Design review: a minibinder against a DUF7253 domain-containing protein

The starting design is a 90-residue helical minibinder that lays its second and third helices across the strands and loops of its target, a DUF7253 domain-containing protein.

Target sequence: MKFVGKIGFFKDDVEVKPGLFKPGIVEKSYTGEVSRDNRHWNASSESTNSAYRVNNEISILADLYARQNWNSIRYVLWNGAYWSVSSVSLGYPRVTIVLGGVYNGERA

Starting binder sequence: SEEEERAREEKRYAKAMKKEIAELFERLERKKEEGDDDEDDEEFEIELEILEDLFAEVSEMVEKSHSLVELKQLAETLKEIRRFARDLLQ

Co-folded model of the target and the binder:
């Protein structure tokens, strides 16, 4: 399945005004492929579990920015929702991101 | 000699790769002209920009390569980039 979405990278030095830098999020758009893997889906859930986890694997076609900042990925904006990141693998030309639960932190 | 044959094979392989990359650039340029007027397609623009950067990067790596093994690894990388771009470049 085709992925189209945005990735939020945490940076220490986001320029919020000319000459003023603060920690923040840089959000950039990417395309790639997404897997639908229902076998990872809620495998350890009991009847009292109130949330589904999304364990889709996103393989983006990465520019240099993504390849240099892969460690700093905080979220993936996909399907109208912000998803936390379970793991990231650096490759070339791909960066692979495993999605987790809903992301509730800082946004761009 | 064997050294001269290896060097000749490396040059031939690199030249073929550069030609393939140049053809891919030409196809990208044609797609930019075809799609420029008709669509406000964010996906299309993202793909074009990234693919241009990647083709340029692979071309530079081919230029700097000094071994047939490295060139063959770059050829596999180029296949992966083309596979991603299959629908756009058809």

All structures here are predictions, and every change in binding is computed from them rather than measured.

At the center, binder Ile50, Leu51, Leu54 and Phe84 gather around target Leu61, while binder Met61, Thr77 and Ile81 cover the target loop holding Tyr92 and Pro93. Salt bridges surround this patch: binder Glu43 and Glu47 pair with target Lys2, and binder Glu57, Glu80 and Arg83 with target Arg67, Arg94 and Glu33, respectively. Each candidate carries replacements in the binder and is compared with the reference, the best design up to that point.

1. Glu43 to Asp, Thr77 to Met and Leu88 to Glu are together expected to hurt. In the reference, Glu43 meets target Lys2 and Val4, Thr77 rests against target Tyr92, and Leu88 has no stable partner. The candidate cannot be placed reliably on the target, so its contacts are unknown and no single replacement takes the blame.

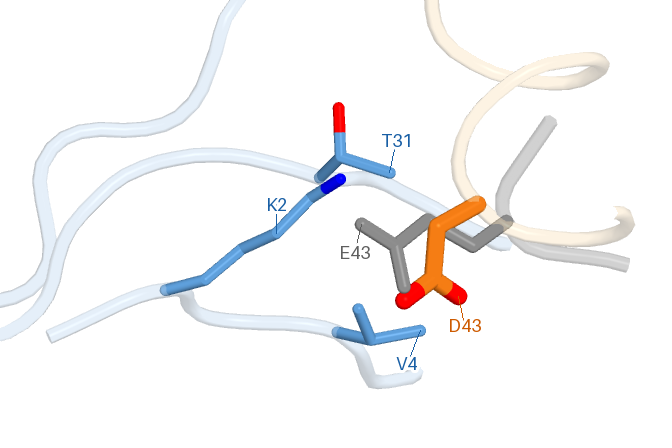
Glu43 to Asp near target Lys2, Val4 and Thr31, with the old side chain gray, the new one orange and target residues blue. Dashes in these pictures mark polar contacts in a single prediction; the text follows the consensus of the predictions, so the two can differ.

2. With Glu5 to Arg, His66 to Asn and Arg86 to Leu, the candidate far outperforms the reference in silico and takes its place. None of these positions contacts the target consistently, before or after. The binder shifts, however: Glu43 releases target Lys2 and Val4, Glu47 settles against both, and Ile50 takes over target Ser29 from Ile46. The benefit is presumably indirect, perhaps arising from how the helices sit together.

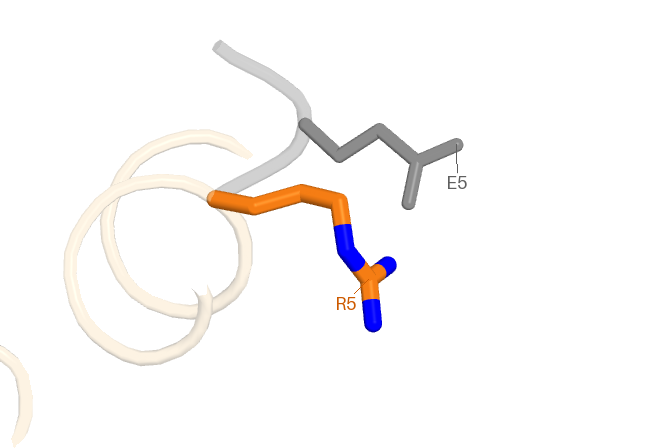
Glu5 to Arg, with the old binder laid onto the new pose and no target residue near enough to draw.

3. Leu51 to Ala, Glu80 to Asp and Ile81 to His are expected to hurt badly. Glu80 lies against target Leu61 and Pro93 and pairs with target Arg94, while Leu51 and Ile81 only graze the surface. No dependable binding arrangement emerges for the candidate. The shorter acid may struggle to reach Arg94, and losing two hydrophobic side chains may loosen the helices.

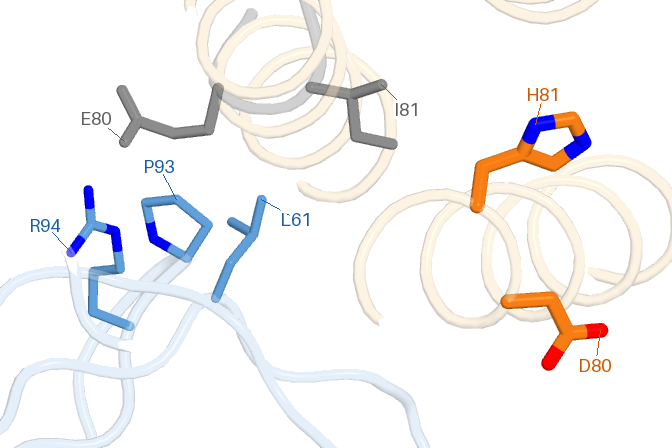
Glu80 to Asp and Ile81 to His, laid onto the earlier pose, beside target Leu61, Pro93 and Arg94.

4. The candidate carrying Arg83 to Met and Phe84 to His underperforms heavily in silico. Met83 gives up the salt bridge to target Glu33. Phe84 covers target Thr31, Gly32, Leu61 and Arg94, whereas His84, in a shifted pose, touches Leu61 and hydrogen-bonds to Arg94. That bond apparently cannot make up for the lost charge pair and reduced packing.

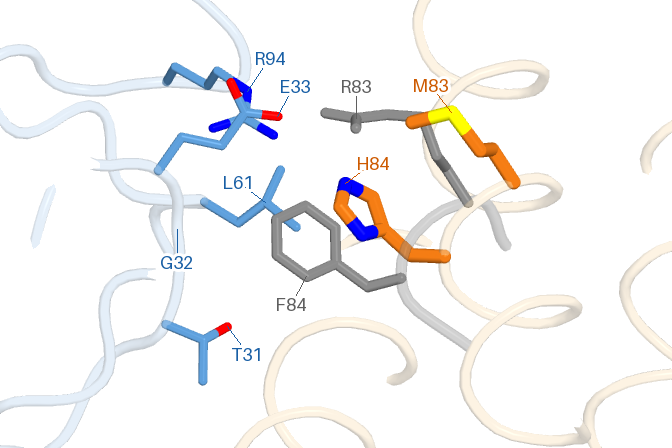
Phe84 to His and Arg83 to Met among target Thr31, Gly32, Glu33, Leu61 and Arg94.

5. Ile50 to Leu is expected to hurt greatly. Isoleucine spans target Ser29, Tyr30 and Thr31, but leucine keeps only Tyr30, and binder Asp87 also loses its salt bridge to target Lys2. The two side chains are equal in size, so this strand seems sensitive to where the side chain branches.

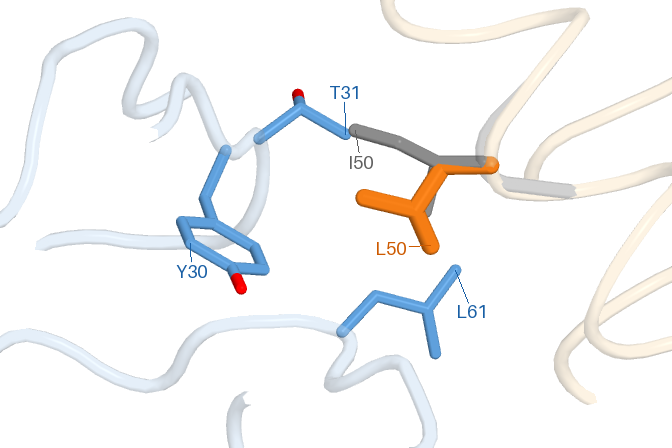
Ile50 to Leu by target Tyr30, Thr31 and Leu61, with the old binder laid onto the new pose.

6. Combining Glu57 to Asp, Leu74 to Lys and Arg83 to Gln underperforms by a wide margin in silico. Glu57 lies along target Asp63 and Leu64 and hydrogen-bonds to the Leu64 backbone. With the binder displaced, Asp57 engages target Arg67 and Tyr92 instead. Position 74 still only brushes Tyr92, and Gln83 loses target Glu33. The new polar contacts seem a poor trade, especially as binder Ile50 slips off target Ser29 and Thr31.

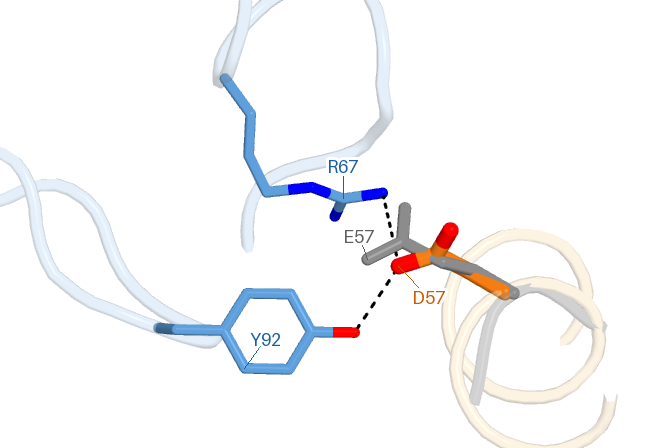
Glu57 to Asp near target Arg67 and Tyr92, with the old binder laid onto the new pose.

7. Leu51 to Phe, Glu76 to Arg and Ile81 to Val are expected to hurt severely. The original residues make only glancing contact around target Thr31, Leu61 and Pro93, and the candidate's position on the target is uncertain. A bulky ring at 51 might crowd the central patch, though the charge reversal or the smaller valine could also matter.

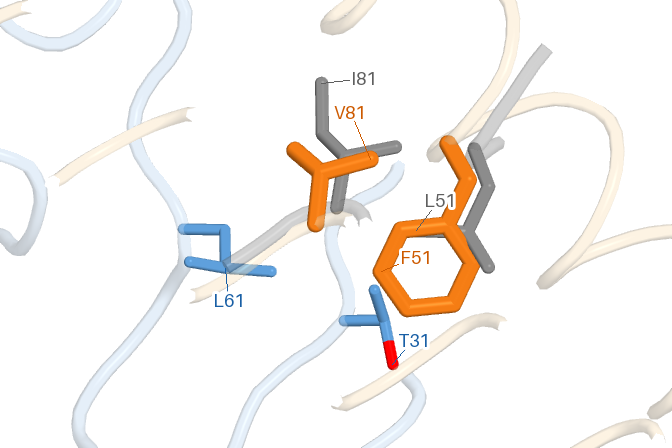
Leu51 to Phe and Ile81 to Val beside target Thr31 and Leu61.

8. With Glu47 to Asp, Gln73 to Phe and Glu80 to Asp, the binder greatly underperforms in silico. The two glutamates pair with target Lys2 and Arg94, and Gln73 leans on target Tyr92. No trustworthy pose is found afterward. Aspartate keeps the charge but is one carbon shorter, so reach may be the problem, although the new ring could contribute.

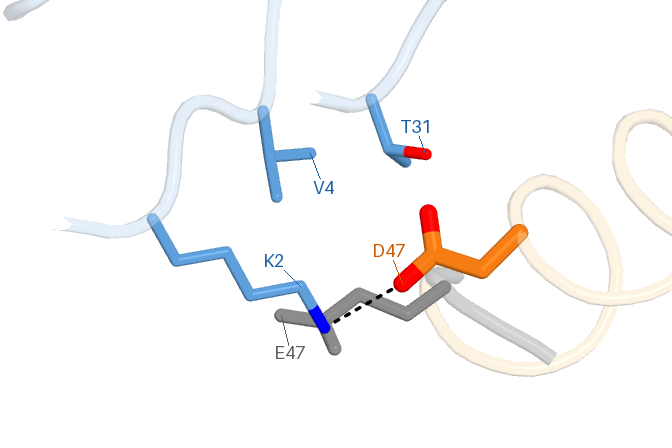
Glu47 to Asp beside target Lys2, Val4 and Thr31.

9. Ile46 to Thr, Phe84 to Val and Leu88 to Lys are expected to make little difference, and the reference stays. Position 46 skims target Val4 either way, while Val84 retains only light contact with target Leu61 and Arg94. Lys88 brings a like charge near target Lys2, whose bridge to binder Asp87 disappears. A new hydrogen bond from binder Thr77 to target Tyr92 may offset these losses. In this combination, at least, the ring at 84 appears dispensable.

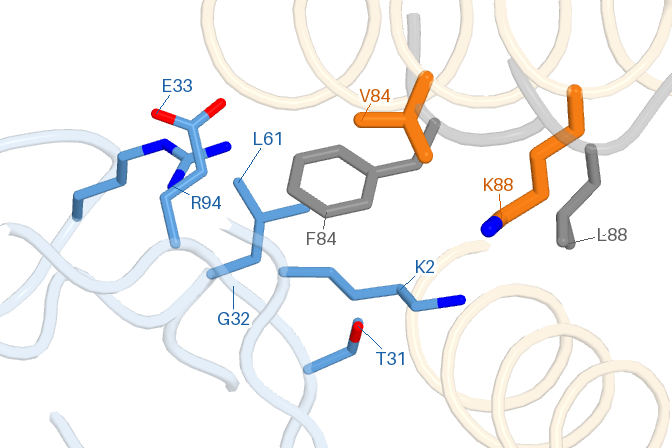
Phe84 to Val and Leu88 to Lys, with target Lys2, Thr31, Leu61 and Arg94.

10. Glu47 to Gln, Glu80 to Val and Phe84 to Glu give a candidate that underperforms sharply in silico. It removes the acids that pair with target Lys2 and Arg94, and puts a charge where a ring covered target Leu61. Any of these could be costly, and the predicted complex is too uncertain to show new contacts.

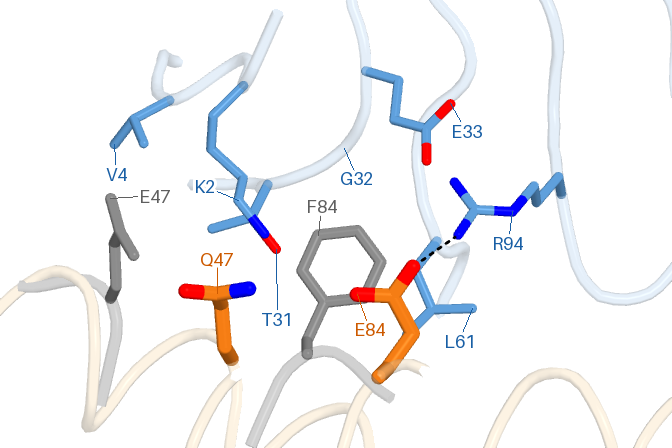
Phe84 to Glu and Glu47 to Gln, with target Lys2, Val4, Thr31, Leu61 and Arg94.

11. Together, Glu47 to Asp, Glu57 to Arg and Asp87 to Leu are expected to hurt a great deal. Both acidic partners of target Lys2 change, one shortened and one removed. Arginine at 57 could in principle complement target Asp63, but it replaces the side chain that bonds to the backbone of target Leu64. With no reliable placement, these effects remain conjecture.

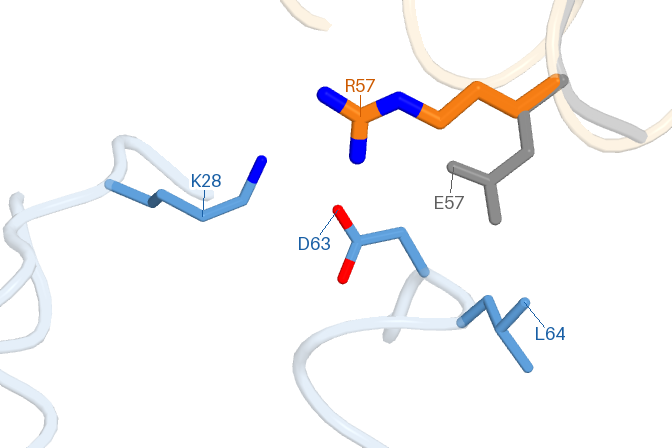
Glu57 to Arg, laid onto the earlier pose, near target Lys28, Asp63 and Leu64.

12. Glu80 to Gln underperforms drastically in silico. Glutamate touches target Leu61 and Pro93 and forms a salt bridge with Arg94, whereas the glutamine candidate finds no convincing seat on the target. Because glutamine keeps nearly the same shape, the negative charge is probably what matters.

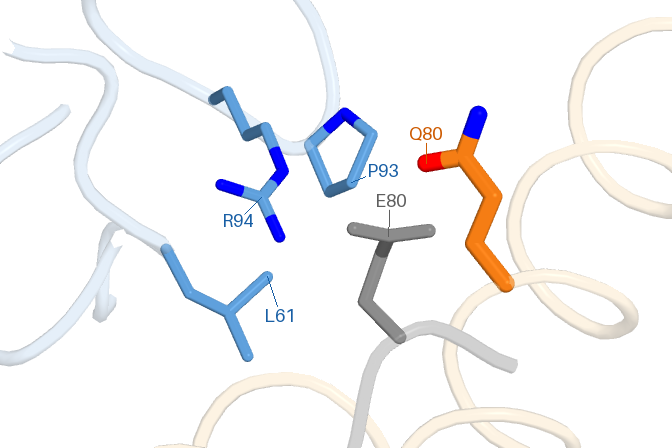
Glu80 to Gln beside target Leu61, Pro93 and Arg94.

13. Leu51 to Asp is expected to hurt markedly, with a large drop from the reference. Leucine only brushes target Thr31 and Leu61, yet with aspartate the complex is no longer well defined. Burying a charge beside the hydrophobic patch is a likely cost, so light contact need not mean a position is free to change.

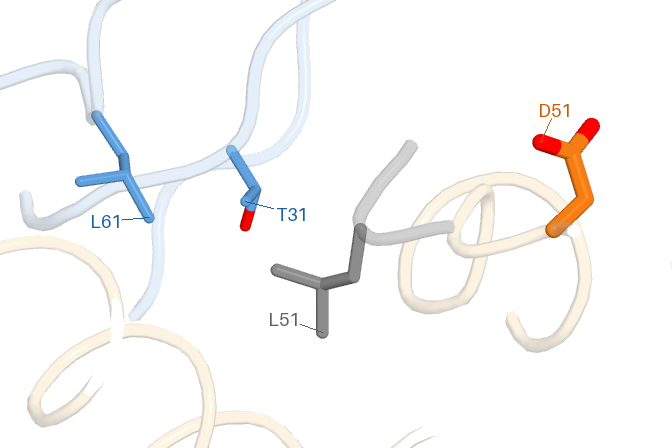
Leu51 to Asp, laid onto the earlier pose, by target Thr31 and Leu61.

14. A binder with Met61 to Leu, Arg83 to Gln and Phe84 to Tyr underperforms badly in silico. Met61 has no lasting target contact in the reference, but Arg83 pairs with target Glu33 and Phe84 fits against target Thr31 and Gly32. The new pose is unresolved. The lost charge and an added hydroxyl with nowhere to go are both plausible causes.

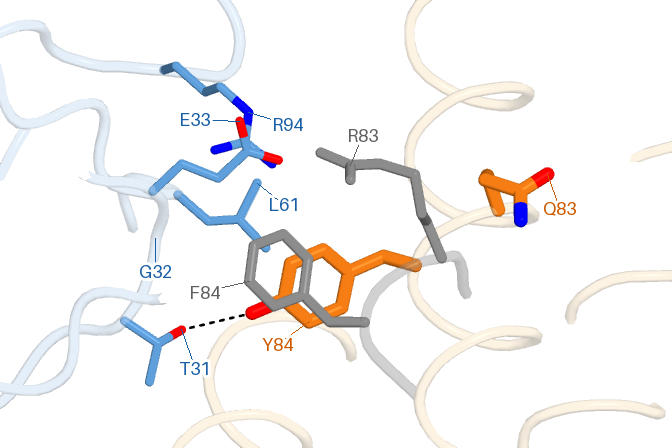
Phe84 to Tyr and Arg83 to Gln among target Thr31, Gly32, Glu33, Leu61 and Arg94.

15. Leu74 to Lys, Arg83 to Asp and Phe84 to Asn are expected to hurt. Position 74 stays at the fringe of target Tyr92, Asp83 loses target Glu33, and Asn84 only skims target Leu61 and Arg94 as the binder shifts. These losses probably account for the decline, but the contacts do not explain why it is milder than in candidate 4.

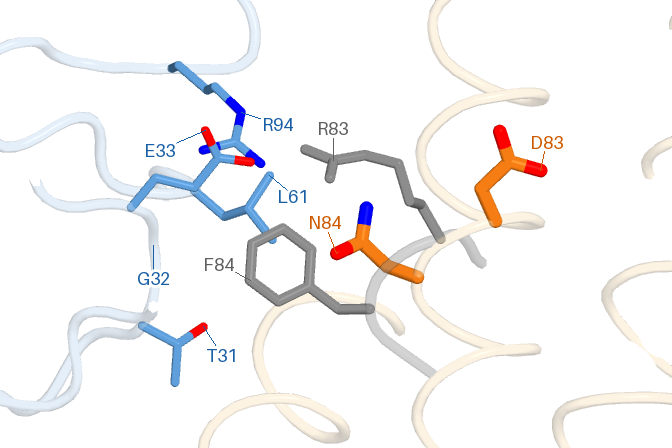
Phe84 to Asn and Arg83 to Asp among target Thr31, Gly32, Glu33, Leu61 and Arg94.

16. Asp41 to Gly outperforms the reference in silico and is carried forward. Neither residue holds a contact with the target, although binder Thr77 gains a hydrogen bond to target Tyr92. Removing a charge from an acidic stretch, or adding flexibility, may let helix 2 settle differently.

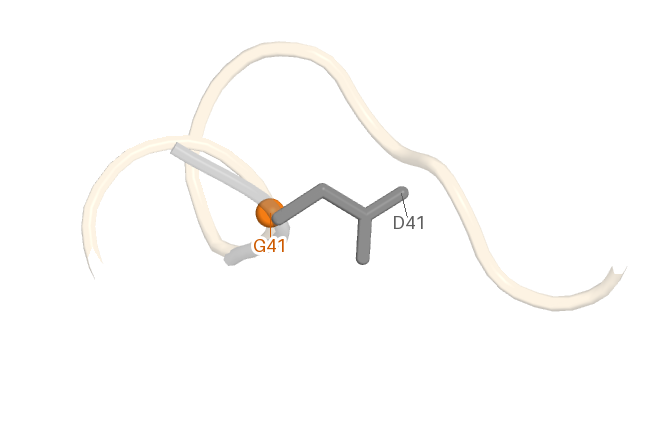
Asp41 to Gly, with no target residue near enough to draw.

17. Glu76 to Ala is expected to hurt. Both side chains make only marginal contact with target Pro93, so the contacts offer no explanation.

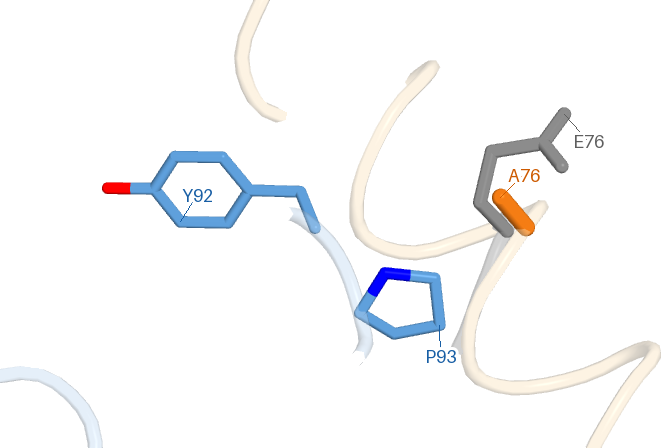
Glu76 to Ala near target Tyr92 and Pro93.

18. Glu76 to Ala and Thr77 to Met are together expected to help, and both enter the reference. Ala76 has no regular target contact. Met77 trades the threonine's hydrogen bond for packing across target Leu61, Tyr92 and Pro93, and binder Leu51 closes onto target Thr31. Since Ala76 alone underperforms, the gain points to methionine, whose long, flexible side chain seems to suit this nonpolar surface. Its presence in candidate 1 suggests that the benefit depends on the rest of the binder.

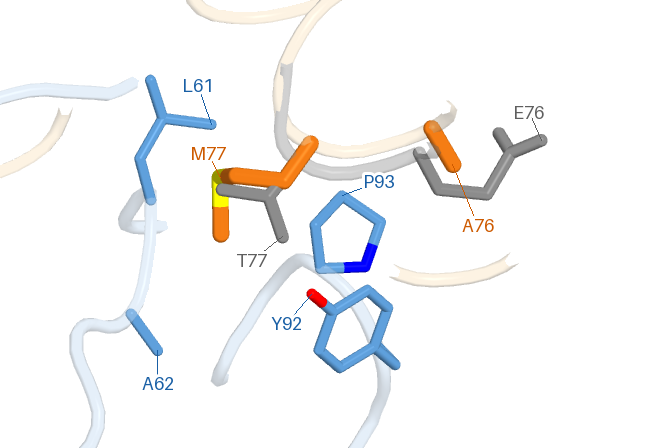
Thr77 to Met and Glu76 to Ala beside target Leu61, Ala62, Tyr92 and Pro93.

19. With Phe84 to Ser and Asp87 to Gln, the candidate underperforms steeply in silico. Ser84 gives up target Thr31 and Gly32 and scarcely reaches Leu61, while Gln87 loses the salt bridge to target Lys2. Binder Met77 also comes away from target Tyr92. Lost packing and lost charge may both contribute.

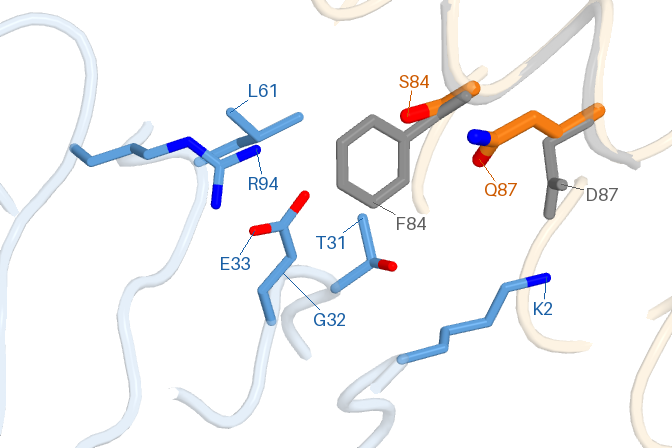
Phe84 to Ser and Asp87 to Gln, with target Lys2, Thr31, Gly32 and Leu61.

The best design is candidate 18, which far outperforms the start in silico and has a confidently predicted interface. It carries Glu5 to Arg, Asp41 to Gly, His66 to Asn, Glu76 to Ala, Thr77 to Met and Arg86 to Leu.

Final binder sequence: SEEERRAREEKRYAKAMKKEIAELFERLERKKEEGDDDEDGEEFEIELEILEDLFAEVSEMVEKSNSLVELKQLAAMLKEIRRFALDLLQ

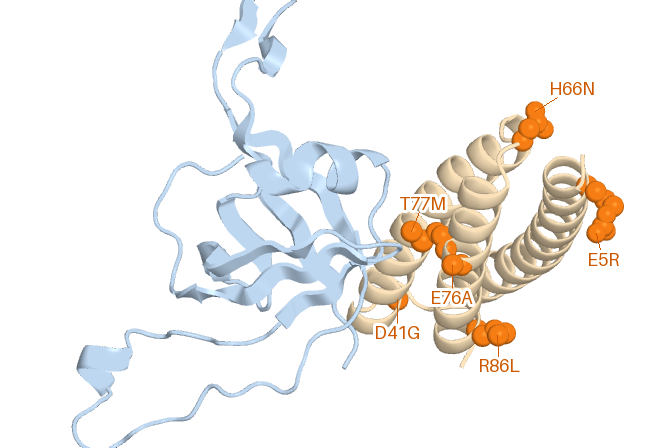
The final complex, with the target pale blue, the binder pale orange and side chains that differ from the start as orange spheres.

The predictions favor a nonpolar center shaped to the target: isoleucine at binder position 50 along target Ser29 to Thr31, leucines at 51 and 54, and methionine at 77 spanning target Leu61, Tyr92 and Pro93. Phenylalanine suits position 84, with valine tolerated in one combination. Around that center they favor complementary charges, most clearly binder Glu80 against target Arg94. Combined replacements also support keeping binder Glu47 and Asp87 for target Lys2, Arg83 for target Glu33, and Glu57 for the backbone of target Leu64.

The clearest things to avoid are leucine at 50, aspartate at 51 and loss of the charge at 80. Shortened interface glutamates and polar side chains at 84 also fare poorly in silico, though always alongside other replacements. Positions away from the interface deserve attention too, since changes there can reseat the binder and improve its predicted binding.